Q: The target is a bacterial RNA 2',3'-cyclic phosphodiesterase: MRLFVAIDPPDDALDDLATATEKLTVTRTGTRVTARHLWHVTLAFIGEVPDDRLPVVAAAVDGAVVGASAPVLRIAGGGRFGRGKFTVLWAGIEGDLRPLREATGRQLRRARVPFDAKRFHPHLTIARPGDRLPREEIDRDVAALAGYEGPQWTVNAIRLVRSYLGPKPRYETLHAAQLG

The starting minibinder is: MERDEEEIKVSKSDIKYAFRKFRKYFKRSGNPAEAARKLRLLKAAESTSSMSYEALELFLEFFEEVFAFEF

Predicted structure:
């Protein structure tokens, strides 16, 4: 199964983001936008693990929140990544997620669950337009995201998520761990 | 259901970009099976000038992870 660990902004933060993004070209043209119910901030990419390892991964997620402070974040800023078919628009995350990211990484390593432990740049993917829009339109959307500042919110939980790849990707929450 | 969109066309520039990013992070992979899968998909896409939406999603996920290391 393909797994990742995610943080979900609360509905009021997502309402603010939805309003702020409604005038973007990607949104107005429906150009490979990420549906709101799929919006999230990835805390750790795990990838493919054997199905019988799920309890070990879930226990690592529980361990990551033990004694952790609940970070205060906001969705703010944004930009693009990649080029050509691989162009992605994203909104930025302000706040200090590094302690929670590092705690998650330590628990995954302790459990011998592979993941990339390198530098961490939290973000929320808005759209994956690729080359379906002219560069000038993408640059305009990037400028709009760069100026965005959303409300503050507290991280109350992290989720262990199974992703199903394909033309219509879907997510399944397998486990959740509460902070505080 | 029944979309004509099971495959997307990819340019030589798309494939060169994907190989460059893959090579940069190949030895750092914490999951060798995923690395081998990505390599097979890139070689297939190079050969056919196309990839499935599943492959596209896999590479977008990988490049978002790689993105975290380029900033």
């Amino acid at each position: 199964m393909r797994l990742f660990v995610a943080i979900d902004p609360p509905d009021d933060a997502l309402d603010d983001l939805a309003t702020a993004t409604e005038k973007l070209t990607v949104t107005r043209t429906g150009t490979r936008v990420t549906a709101r119910h799929l919006w999230h901030v990835t805390l750790a990419f795990i990838g493919e693990v054997p199905d019988d390892r799920l309890p070990v991964v879930a226990a690592a997620v529980d361990g990551a929140v033990v004694g952790a402070s609940a970070p205060v974040l906001r969705i703010a800023g944004g930009g693009r990544f990649g080029r050509g078919k691989f162009t992605v628009l994203w909104a930025g995350i302000e706040g200090d997620l590094r302690p929670l990211r590092e705690a998650t990484g330590r628990q995954l390593r302790r459990a011998r669950v592979p993941f990339d432990a390198k530098r961490f740049h939290p973000h929320l993917t808005i759209a994956r337009p690729g080359d379906r829009l002219p560069r000038e339109e993408i640059d305009r959307d990037v400028a709009a995201l760069a100026g965005y500042e959303g409300p503050q919110w507290t991280v109350n939980a992290i989720r262990l998520v199974r992703s199903y790849l394909g033309p219509k990707p879907r997510y399944e929450t397998l486990h959740a761990a509460q902070l505080g | 259901m029944e979309r004509d969109e099971e495959e997307i066309k990819v340019s030589k520039s798309d494939i060169k970009y994907a190989f460059r990013k893959f090579r940069k992070y190949f030895k750092r992979s914490g999951n060798p099976a995923e690395a081998a899968r990505k390599l097979r998909l890139l070689k297939a896409a190079e050969s056919t000038s196309s990839m499935s939406y599943e492959a596209l999603e896999l590479f977008l996920e990988f490049f978002e992870e790689v993105f975290a290391f380029e900033f």

A: All structures and binding outcomes here are computed predictions, not measurements.

Q: What does the binder substitution Glu70Arg do?

A: It brings a large predicted loss and is dropped. Glu70, in the binder's tail, only grazes the target's Phe81, and with arginine no reliable binding pose emerges. So slight a contact explains little, though the charge reversal may suit this arginine-rich surface poorly.

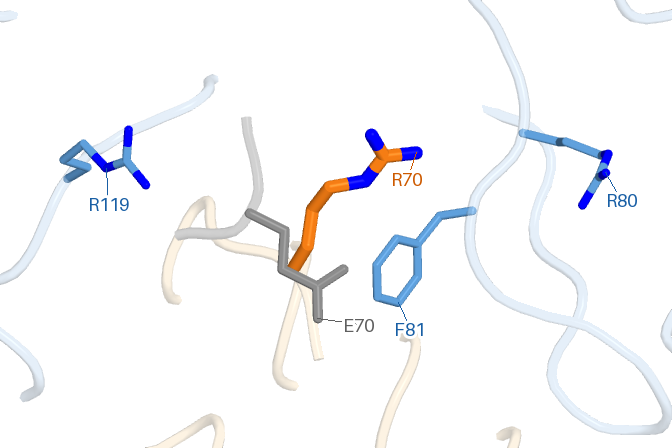
Glu70Arg overlaid on the starting pose, with the old side chain gray, the new one orange, and target Arg80, Phe81 and Arg119 blue. The close-ups each come from a single predicted structure, whose polar contacts are dashed; the text follows the consensus of the predictions, so the two can differ.

Q: How about Asn31Arg, in the loop before the binder's second helix?

A: This candidate ranks higher and becomes the parent, the design that further substitutions build on. Asn31 hydrogen-bonds to the backbone of target Glu48 and rests against Pro114. Arginine instead lies against target Ile46 and bonds to its backbone, which its longer reach may allow.

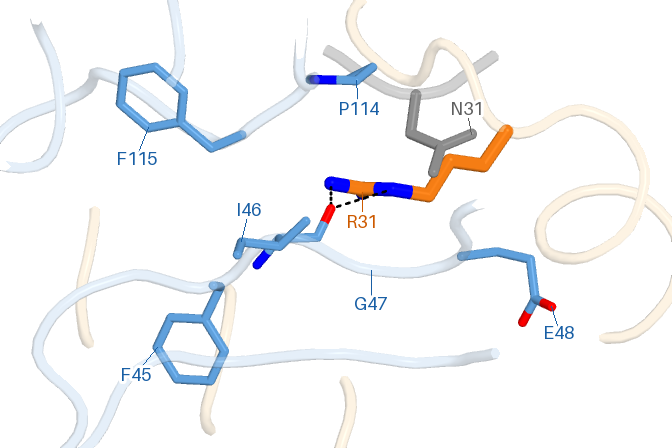
Asn31Arg with target Ile46, Glu48 and Pro114.

Q: And Ala68Val, in the third helix?

A: It is expected to hurt, so alanine stays. Ala68 shares a backbone hydrogen bond with target His121, whereas valine merely brushes target Phe81. The binder's Phe71 also loses contact with target Arg119 and His121. A branched side chain probably prevents the backbones from approaching so closely.

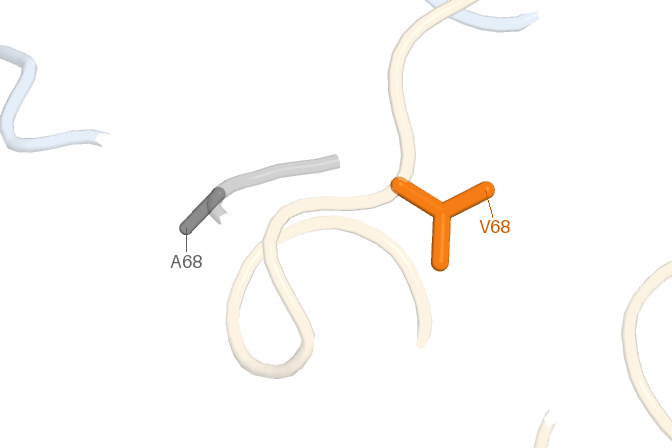
Ala68Val, with the parent overlaid on the new pose.

Q: What happens with Arg31Val?

A: It is predicted to be tolerated, ranking about level with the parent, which is retained. Valine gives up the contacts with target Ile46 and makes no lasting ones of its own. Those contacts therefore seem dispensable, and they do not by themselves explain arginine's advantage over asparagine.

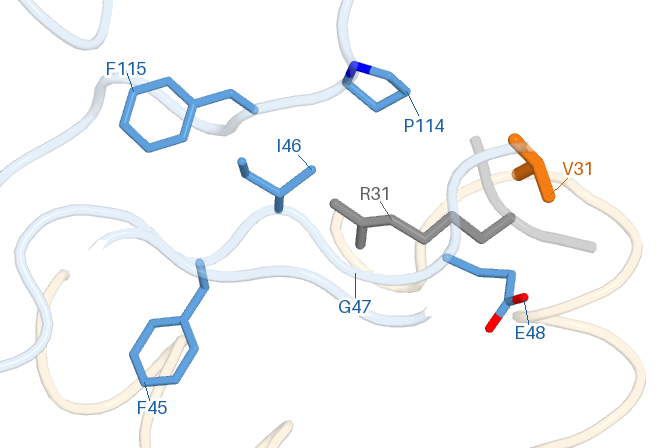
Arg31Val with target Phe45, Ile46 and Pro114.

Q: How does Phe63Val fare?

A: It ranks lower and is set aside. Both side chains touch target Phe86 from the third helix, but with valine the binder's Phe67 loses target His123 and its Glu54 loses target Gly166. The larger ring may help seat the whole helix.

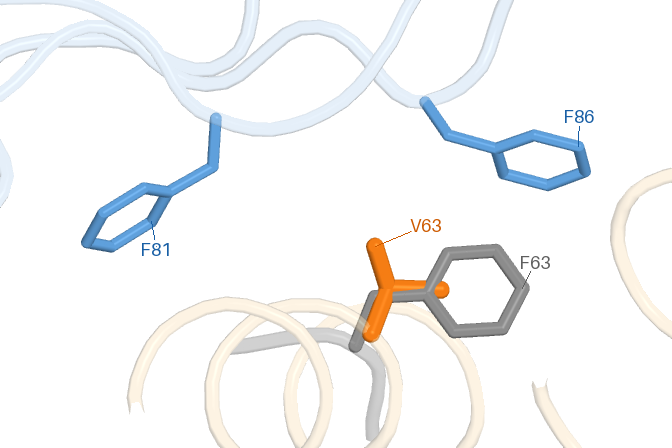
Phe63Val with target Phe81 and Phe86.

Q: What about Phe69Lys?

A: The candidate is expected to be a much weaker binder, so Phe69 remains. At the end of the third helix, its ring lies against target Asp116 and Lys118; the lysine version has no dependable pose. A flexible, charged chain is presumably a poor replacement for that broad nonpolar surface.

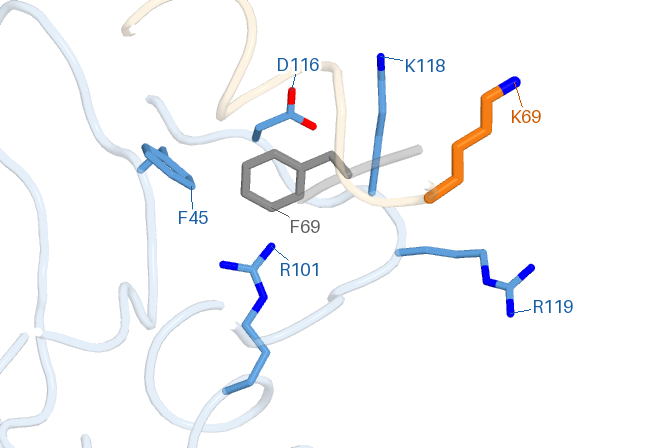
Phe69Lys overlaid on the parent's pose, with target Phe45, Asp116 and Lys118.

Q: What is the outcome for Glu61Ile?

A: It is predicted to be severely damaging and is discarded. Glu61, midway along the third helix, forms a salt bridge with target Arg2. Isoleucine cannot, and the complex becomes uncertain, suggesting that this spot needs a negative charge.

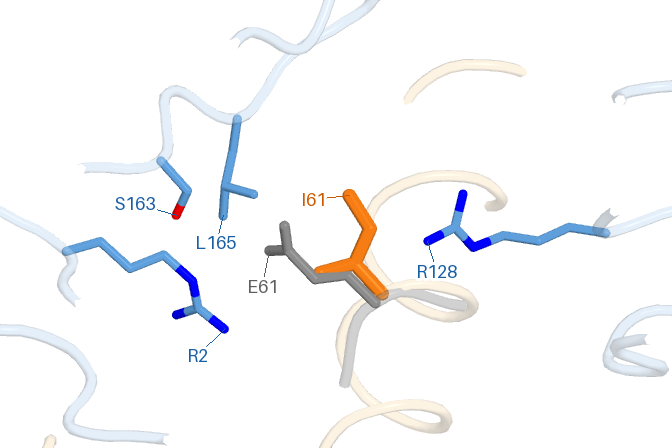
Glu61Ile with target Arg2, Arg128 and Leu165.

Q: And Leu56Tyr, early in that helix?

A: It gives a predicted gain and joins Arg31 in the parent. Leucine touches only target Phe86. Tyrosine keeps that contact, extends to target Arg32 and Lys85, and hydrogen-bonds to the Lys85 backbone. A ring with a polar tip seems well suited to this partly nonpolar, partly polar patch, even though the binder's Ala18 and Phe59 ease away from target Phe86.

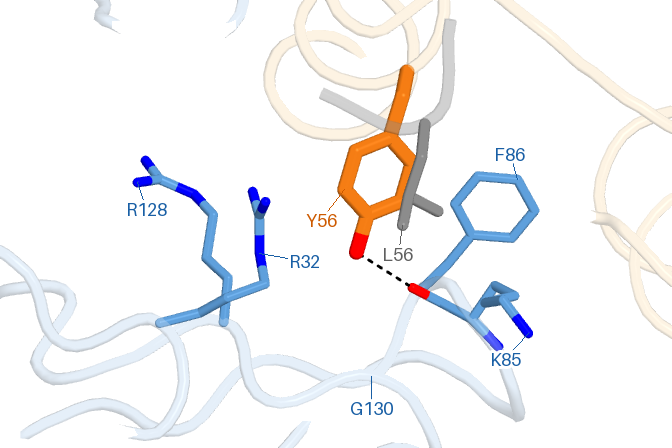
Leu56Tyr with target Arg32, Lys85 and Phe86.

Q: What does Glu61Asp do?

A: It is predicted to be advantageous and is carried forward with Arg31 and Tyr56. In the parent, Glu61 pairs with target Arg2 and touches Phe45. Aspartate gives up Phe45 but forms salt bridges with both Arg2 and Arg128. The shorter side chain apparently places the charge that isoleucine lacks where both arginines can use it.

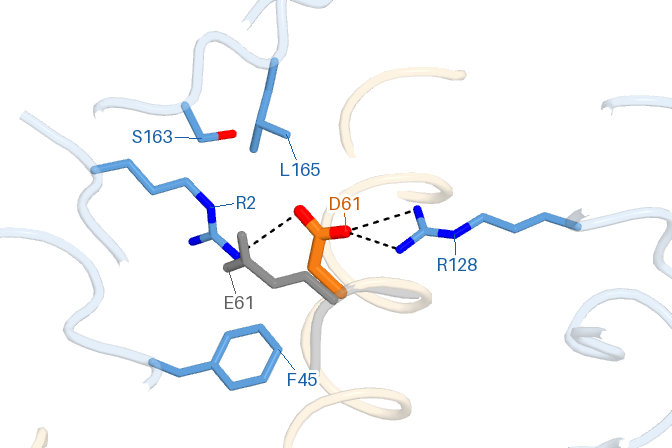
Glu61Asp with target Arg2, Phe45 and Arg128.

Q: How about Glu65His?

A: It ranks far lower, and Glu65 is kept. Glutamate rests on target Phe45 from the third helix, and histidine touches Thr42 as well. However, the binder shifts: its Glu57 loses a salt bridge to target Arg32, and its Phe67 leaves target Phe81 and Trp90. The added contact seems to come at the expense of the overall fit.

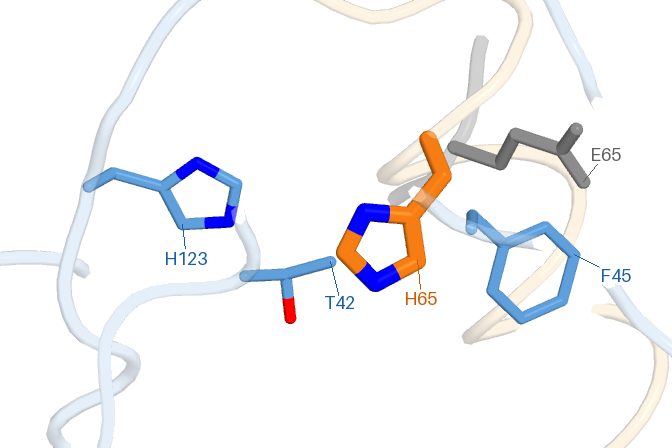
Glu65His with target Thr42, Phe45 and His123.

Q: What about Tyr17Phe, in the first helix?

A: Removing the hydroxyl is expected to hurt, so tyrosine stays. Either ring lies against target Gly82, Arg83 and Phe86, so the local contacts do not explain the result. Farther away, the binder's Glu64, Phe67 and Phe69 lose contact with target His123, His121 and Phe115, respectively.

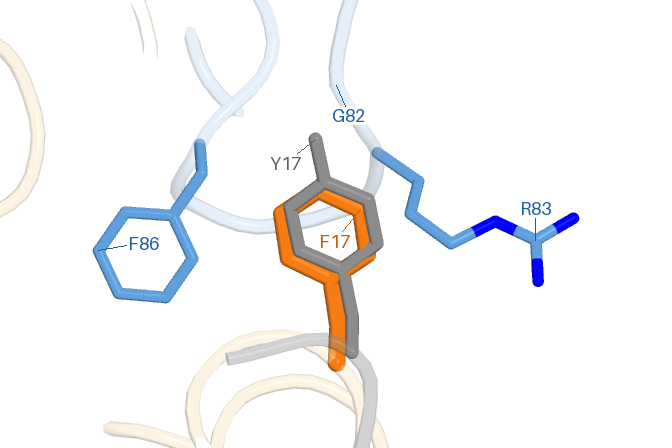
Tyr17Phe with target Gly82, Arg83 and Phe86.

Q: And Glu6Arg, in the binder's opening loop?

A: The predicted loss is large, and the parent stands. Neither residue touches the target consistently, so direct contacts offer no explanation. Added positive charge may be unfavorable near this basic site, or the substitution may disturb the binder itself.

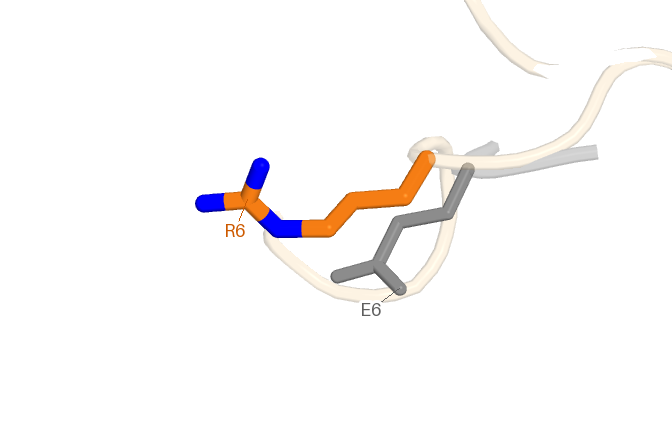
Glu6Arg, with no target residue close enough to show.

Q: How does Glu70Arg fare on the current parent?

A: It is again predicted to be very damaging and is dropped. Glu70 now just skims target Arg119, while arginine finds no stable partner. The pose moves, breaking the backbone bonds from binder Ala68 to target His121 and from binder Glu34 to target Glu48. Charge repulsion would fit the result on both parents.

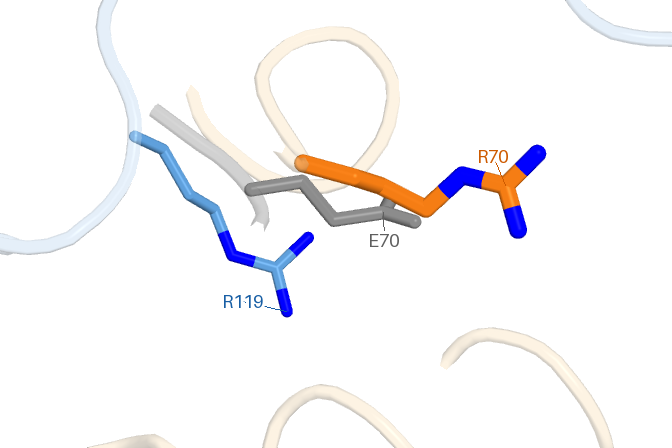
Glu70Arg with target Arg119.

Q: What happens with Phe71Tyr, at the binder's C-terminus?

A: The ranking is essentially unchanged, so the parent keeps phenylalanine. Phe71 lightly touches target Lys118 and Arg119, whereas tyrosine settles against His121. This end of the chain appears to accept either ring.

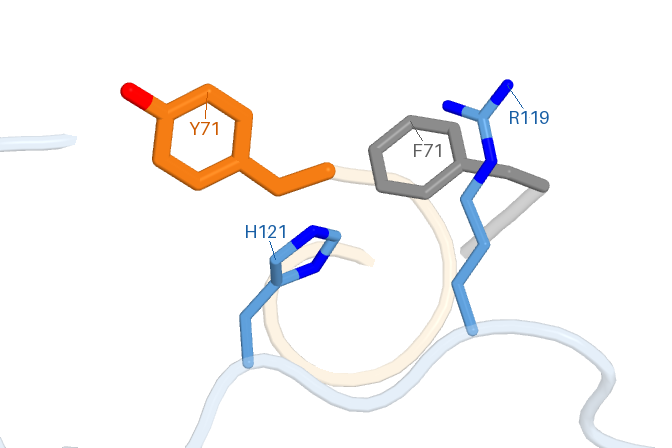
Phe71Tyr near target Arg119 and His121, with the parent overlaid on the new pose.

Q: What about Phe59Ile, in the third helix?

A: This candidate is expected to be a weaker binder and is not adopted. Isoleucine actually meets target Phe86 more fully than Phe59 does, and binder Arg31 gains a salt bridge to target Asp116. But binder Tyr17 loses target Phe86, and binder Phe69 loses target Phe115 and Ala117. Phe59 may matter mainly by holding other binder residues in place.

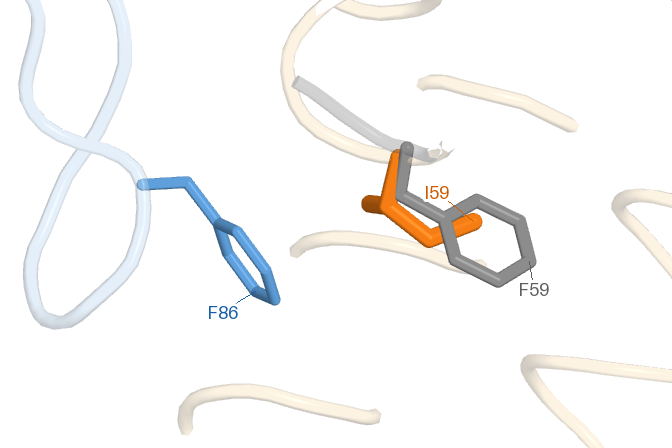
Phe59Ile with target Phe86.

Q: And Glu64Gln?

A: It ranks far below the parent, so Glu64 stays. From the third helix, glutamate hydrogen-bonds to target His123 and Thr125, forms a salt bridge with Arg128, and lies against Phe45 and Phe81. Glutamine keeps those hydrogen bonds and trades Phe45 for Val88, but offers Arg128 only a hydrogen bond. With side chains so alike in shape, the missing charge is the likely cause.

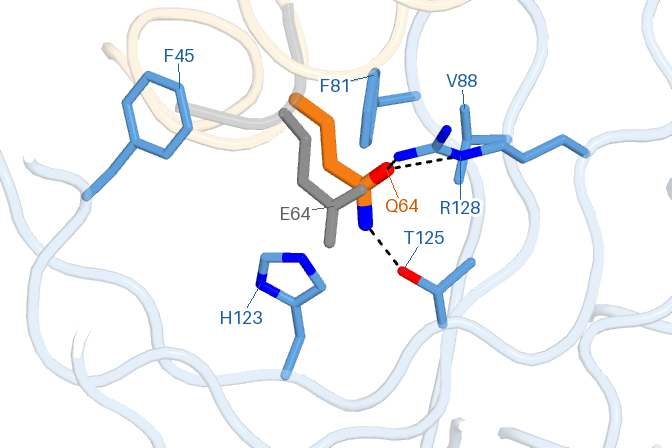
Glu64Gln with target His123, Thr125 and Arg128.

Q: Which design comes out best overall?

A: Asn31Arg/Leu56Tyr/Glu61Asp ranks far above the start and has a confidently predicted interface. Its sequence is: MERDEEEIKVSKSDIKYAFRKFRKYFKRSGRPAEAARKLRLLKAAESTSSMSYEAYELFLDFFEEVFAFEF

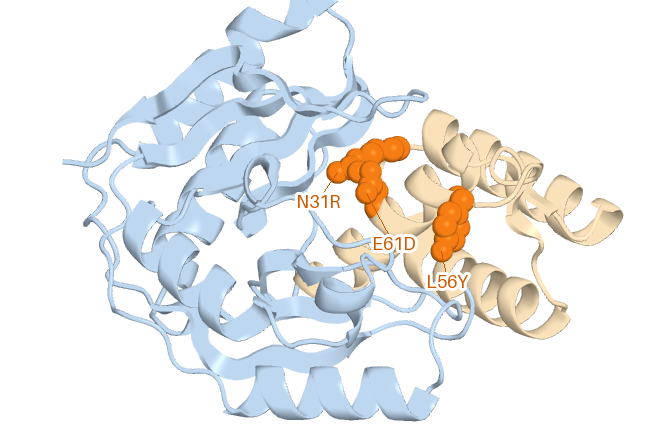
The final complex, with the target pale blue, the binder pale orange and the substituted side chains as orange spheres.

Q: What does this target want from a binder?

A: The predictions favor a helix that presents acidic side chains to the target's arginines and rings to its nonpolar patches. Binder Asp61 pairs with target Arg2 and Arg128, and binder Glu64 engages target His123, Thr125 and Arg128. Binder Glu57, never varied, adds salt bridges to target Arg32 and Arg128.

Around target Phe86, the preferred binder residues are Tyr17, Tyr56, Phe59 and Phe63. Binder Phe67, also never varied, covers target Phe81 and Trp90, while binder Phe69 nestles among target Phe45, Phe115 and Phe120. Binder position 68 favors a small side chain where the backbone meets target His121. There is more freedom at binder position 31, which takes arginine or valine, and at 71, which takes phenylalanine or tyrosine.

In the binder, the predictions argue against neutralizing 61 or 64, replacing the rings at 59, 63 or 69 with non-aromatic side chains, removing the hydroxyl at 17, and placing histidine at 65. They also disfavor turning Glu6 or Glu70 into arginine, even though both barely meet the target, if at all.